Binder variants against acetyl-CoA decarbonylase/synthase complex subunit epsilon

The target is acetyl-CoA decarbonylase/synthase complex subunit epsilon from Methanocaldococcus jannaschii.

Target sequence: MDERFIAYIPTAGSNVAHAEITSPTLVKMMIRRAKKPILILGENLEENEKELISKLIEKFNLKTIKTPEEMNLMAIMKYLASSDYDLALFTGITYYYLAQAATHLKQFSNVVTISIDKYYQPNTLYSFPNLSKEEYLDYLRKLLEG

Starting binder, the initial baseline: GKEERLASLQQQLSALGKEYEAKMKGAEDLYENKGDTKKQLDAAVDAINAEYKRKHKALMKEYEAVEAQ

All structures and binding changes described here are computed predictions, not measurements.

(1) The first mutant is Ser14Trp + Asn49Gln + His56Arg. Binder Asn49 only grazes target Arg33, while Ser14 and His56 have no consistent partner. Predicted binding is essentially unchanged, and the baseline is kept. The binder shifts: Trp14 meets target Ile9, and Gln49 and Arg56 hydrogen-bond to the target backbone at Arg4 and Tyr8, respectively. Contacts lost at target Thr25 and Arg32 may offset these gains.

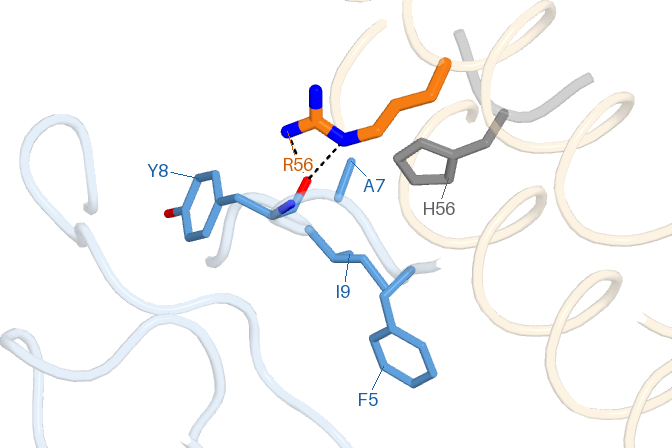
His56Arg, with the old side chain in gray, the new one in orange, and target Phe5, Ala7, Tyr8 and Ile9 in blue. Dashes in these pictures mark polar contacts in a single prediction; some don't hold up in repeat predictions, and the text doesn't count them.

(2) Met60Tyr replaces a second-helix methionine in light contact with target Ile9 and Pro10. The mutation is predicted to be harmful and is dropped. The binder can no longer be placed reliably, possibly because a rigid ring fits beside this target loop less easily than a flexible methionine.

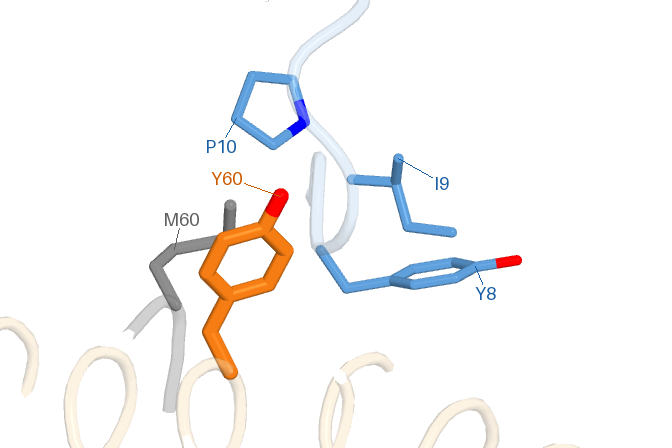
Met60Tyr beside target Tyr8, Ile9 and Pro10.

(3) Leu41Phe + His56Arg + Glu64His alters the second helix, where Leu41 rests against target Met29 and the other two residues make no lasting contact. Predicted binding stays about level, so the baseline stands. Phe41 spans target Met29 and Arg33, His64 reaches target Ala12, and Arg56 only skims the surface. Binder Tyr31 leaves target Arg32, and the added contacts bring no net advantage.

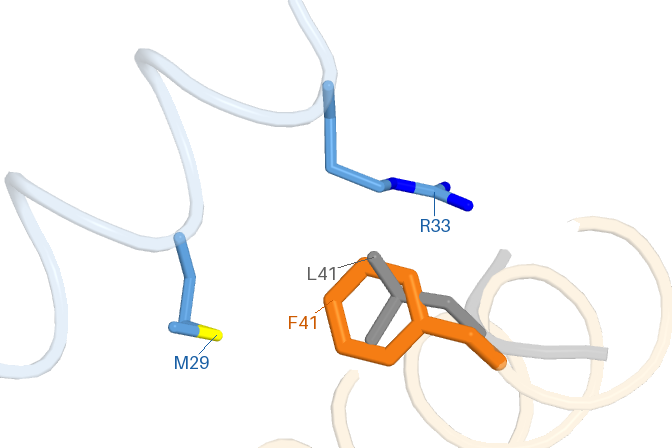
Leu41Phe with target Met29 and Arg33.

(4) In Lys18Tyr + Asp42Arg, the original lysine brushes target Met1, and the aspartate holds target Arg33 through a salt bridge and a backbone hydrogen bond. This mutant comes out behind in the prediction and is set aside. Its placement is uncertain. A positive charge facing target Arg33 is a likely cause, although the two mutations are not tested separately.

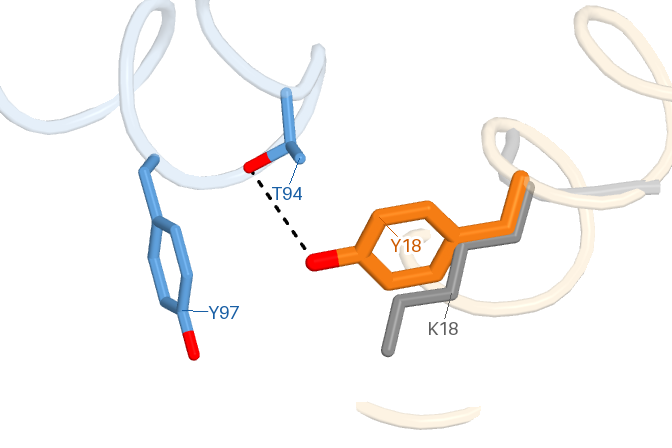
Lys18Tyr near target Thr94 and Tyr97, with the old binder overlaid on the new pose.

(5) Ser14Trp + Glu28Leu + Leu41Phe replaces an unengaged serine, a glutamate salt-bridged to target Lys28 and Arg32, and the leucine on target Met29. Predicted binding is greatly improved, and the mutant becomes the baseline. Leu28 lies along the target helix against Thr25, Lys28, Met29 and Arg32. Phe41 covers target Met29, Arg32 and Arg33, and Trp14 meets target Ile6. Binder Glu32 now pairs with target Lys28, and binder Lys38 bonds to the backbone of target Arg33. Burying the methionine and the hydrocarbon stems of the basic residues plausibly outweighs the exposed salt bridges given up. Only Glu28Leu is absent from earlier mutants, which suggests a leading role, but it may depend on its companions.

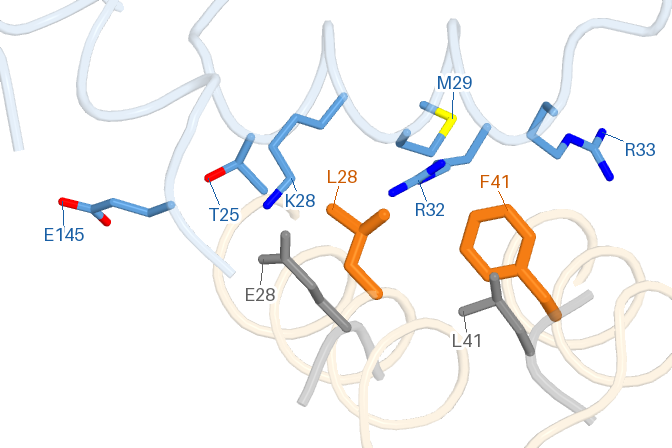
Glu28Leu and Leu41Phe with target Thr25, Lys28, Met29, Arg32 and Arg33.

(6) Lys38Asp reverses the charge of the binder residue that leans on target Arg33 and hydrogen-bonds to its backbone. Predicted binding is sharply reduced, and the lysine stays. No dependable arrangement of the complex emerges. Aspartate is short and its side chain cannot donate a hydrogen bond, so it probably cannot engage the target backbone as lysine does.

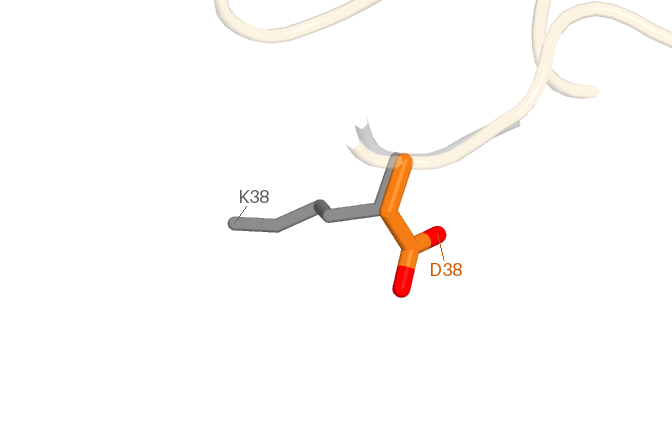
Lys38Asp, with the old binder overlaid on the new pose and no target residue near enough to draw.

(7) Gly17Phe + Glu64His changes two binder residues that lie just within reach of target Met1 and Thr11, respectively. The pair is predicted to be helpful and is carried forward. Phe17 settles against target Phe5, Thr22 and Leu26, while His64 contacts target Ala12 and hydrogen-bonds to the backbone of target Pro10. Binder Gln10 and Leu13 also join the interface, though binder Glu21 loses target Thr25. The phenyl ring probably fills a largely nonpolar space that glycine left empty, but neither mutation is isolated here.

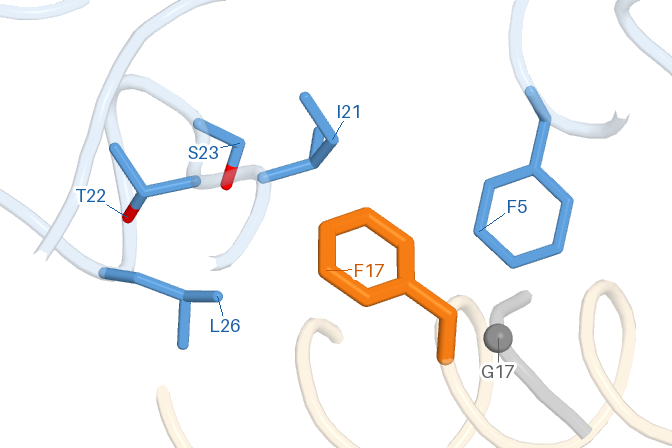
Gly17Phe among target Phe5, Ile21, Thr22, Ser23 and Leu26.

(8) Glu32Ser + Glu67His removes two binder glutamates, the first salt-bridged to target Arg32 and the second at the edge of target Thr11 and Ala12. The combination is predicted to be harmless but is not adopted. Ser32 and His67 keep only faint contact with target Arg32 and Thr11, suggesting that this salt bridge contributes little.

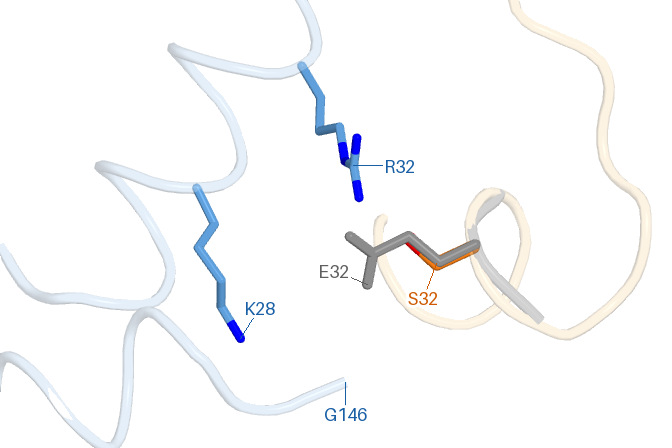
Glu32Ser with target Lys28, Arg32 and Gly146.

(9) Met24Gly removes a first-helix side chain that lies against target Leu26 and Met29. The mutant comes out slightly ahead in the prediction and becomes the baseline. Gly24 hardly reaches the target, but binder Tyr20 now contacts target Met29, and binder Lys38 bonds to the backbone of target Arg32. Glycine usually destabilizes helices and offers less packing, so the contacts do not clearly explain the small gain; relief of crowding is one possibility.

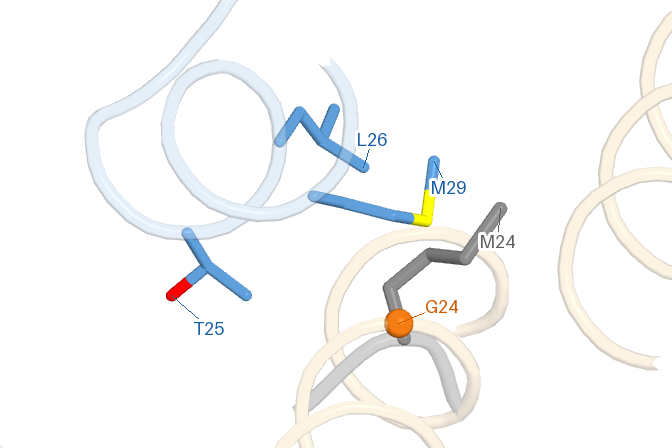
Met24Gly opposite target Thr25, Leu26 and Met29.

(10) The next mutant is Glu21His + Leu28Asn + Lys38Arg. In the baseline, Glu21 hydrogen-bonds to target Ser23, Leu28 covers target Lys28, Met29 and Arg32, and Lys38 bonds to the target backbone close to the positive charge of Arg33. The mutant falls far behind in the prediction and is discarded. Its position on the target is unresolved. A polar asparagine on the nonpolar patch is a plausible cause, but disturbing either hydrogen bond could also contribute.

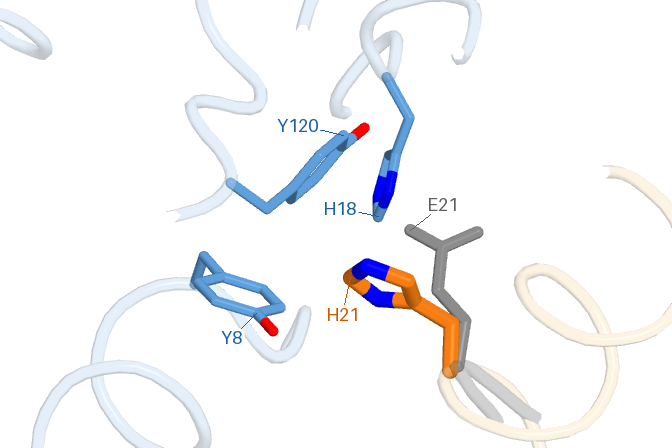
Glu21His near target Tyr8, His18 and Tyr120, with the old binder overlaid on the new pose.

(11) Phe41Tyr adds a hydroxyl to the binder ring that covers target Met29, Arg32 and Arg33. Predicted binding is about the same, and phenylalanine is retained. Tyr41 preserves the packing and hydrogen-bonds to the backbone of target Met29, while binder Lys38 loses its bond to the target backbone. The two changes may cancel.

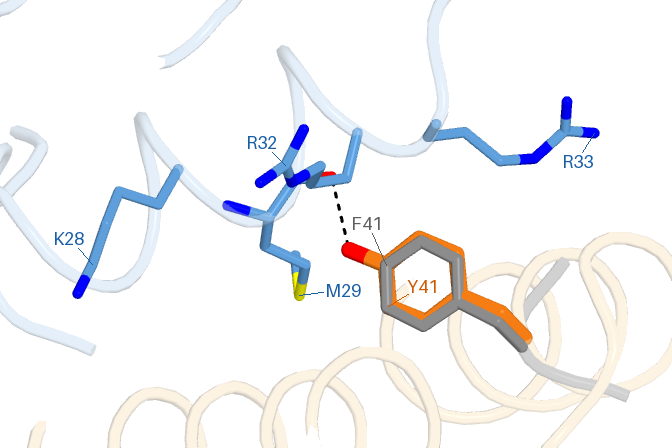
Phe41Tyr with target Lys28, Met29, Arg32 and Arg33.

(12) Lys25Glu + Phe41Tyr + His64Asn combines the same ring change with mutations of a lysine grazing target Thr25 and the histidine at target Pro10 and Ala12. The mutant is level with the baseline in the prediction and does not replace it. Glu25 hydrogen-bonds to target Thr25, and Tyr41 again bonds to the backbone of target Met29. Asn64 keeps target Ala12 but loses the bond to Pro10. Exchanging surface hydrogen bonds may matter little because water competes for them.

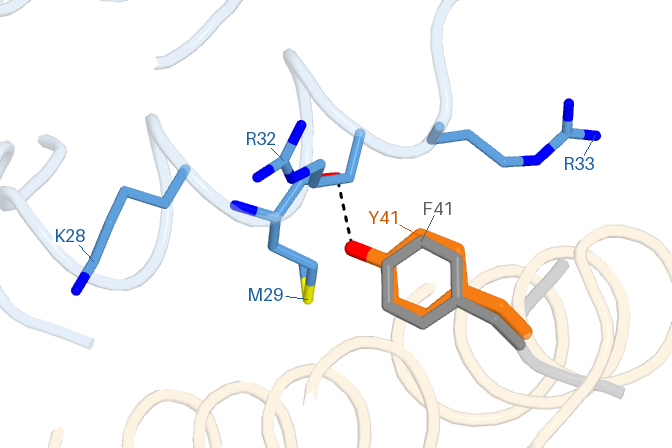
Phe41Tyr in the triple mutant, beside target Lys28, Met29, Arg32 and Arg33.

(13) Tyr20Arg + Phe41His + His64Gln replaces the tyrosine on target Leu26 and Met29, the phenylalanine on target Met29, Arg32 and Arg33, and the histidine bonded to target Pro10. Predicted binding is reduced, and the baseline holds. Arg20 keeps target Leu26 and forms a salt bridge with target Glu20, but His41 retains only target Arg32, and Gln64 only target Ala12. The loss of aromatic cover over target Met29 is a likely explanation, though no single mutation can be blamed.

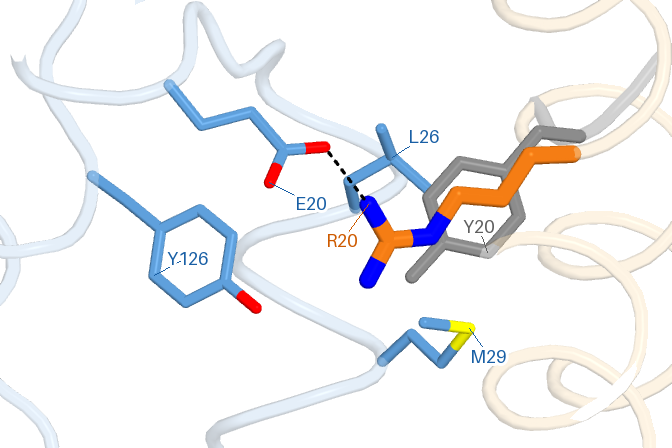
Tyr20Arg with target Glu20, Leu26, Met29 and Tyr126.

(14) In Phe17Lys + Asn49Asp + Glu67Ala, the old ring sits among target Phe5, Thr22, Ser23 and Leu26, the asparagine brushes target Met29, and the glutamate engages target Thr11 and Ala12. Together the mutations are predicted to be harmless, and none is kept. Lys17 forms a salt bridge with target Glu20 and bonds to the backbone of target Ile21, while binder Tyr52 also engages that glutamate. Asp49 remains marginal and Ala67 loses contact. The new polar interactions may compensate for the missing ring.

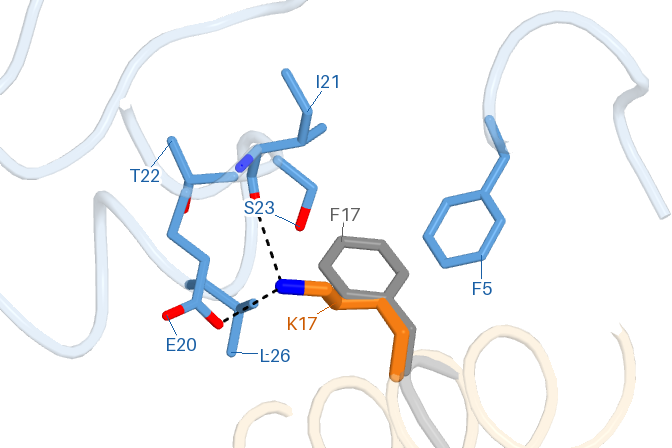
Phe17Lys among target Phe5, Glu20, Ile21, Thr22, Ser23 and Leu26.

(15) Trp14Leu shrinks the binder side chain resting on target Met1, Asp2 and Phe5. Predicted binding hardly moves, so the baseline keeps tryptophan. Leu14 still reaches target Asp2 and Phe5, and binder Lys18 gains a salt bridge with that aspartate. The large indole ring appears dispensable.

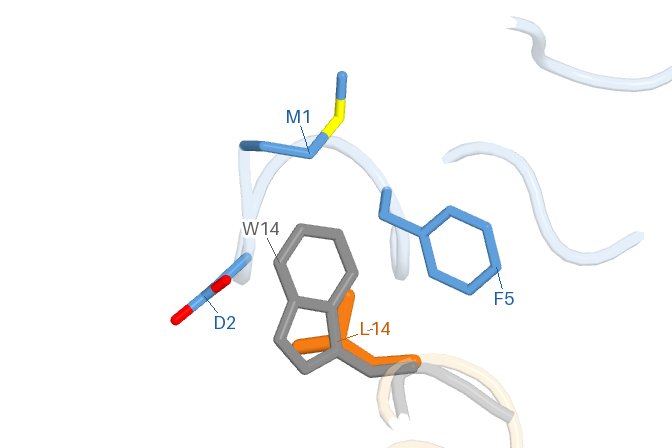
Trp14Leu beside target Met1, Asp2 and Phe5.

(16) His64Phe replaces the binder histidine that touches target Ala12 and bonds to the backbone of target Pro10. The mutation is predicted to be neutral and is not taken up. Phe64 lies along target Pro10, Thr11 and Ala12, while binder Glu67 loses its hold on this loop. Broader packing may balance the lost hydrogen bonds.

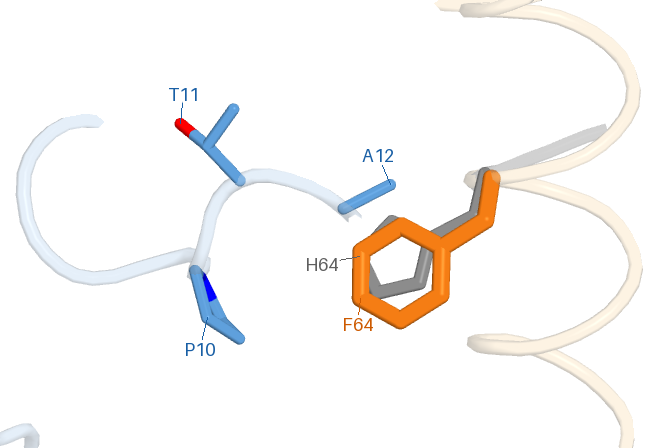
His64Phe with target Pro10, Thr11 and Ala12.

The best design is mutant 9, which carries Ser14Trp + Gly17Phe + Met24Gly + Glu28Leu + Leu41Phe + Glu64His and comes out far ahead of the starting binder in the prediction.

Final sequence: GKEERLASLQQQLWALFKEYEAKGKGALDLYENKGDTKKQFDAAVDAINAEYKRKHKALMKEYHAVEAQ

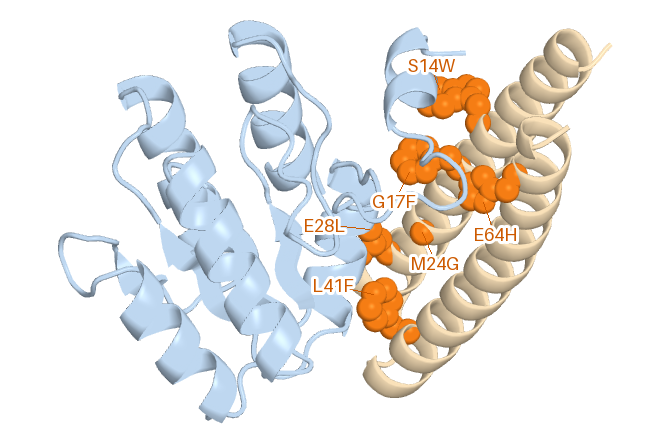
The final complex, with the target in pale blue, the binder in pale orange and the side chains that differ from the start as orange spheres.

The predictions favor a binder that covers the target helix around Leu26, Met29, Arg32 and Arg33 with nonpolar and aromatic side chains: leucine at binder position 28, phenylalanine or tyrosine at 41, and tyrosine at 20, with glycine slightly preferred to methionine at 24. Around this patch, the favored design keeps Lys38 bonded to the target backbone, Asp42 and Asp46 paired with target Arg33, and Glu21 bonded to target Ser23.

Toward the target's N-terminal segment, the predictions favor methionine over tyrosine at binder position 60 but otherwise allow more variety. Position 17 accepts phenylalanine for packing or lysine for polar contacts, 14 accepts tryptophan or leucine, and 64 accepts histidine, asparagine or phenylalanine. Extra surface hydrogen bonds bring little predicted benefit. The clearest mutations to avoid are Lys38Asp and Met60Tyr. On the less direct evidence of combined mutants, the predictions also disfavor a positive charge at binder position 42 and polar replacements for the side chains that cover target Met29.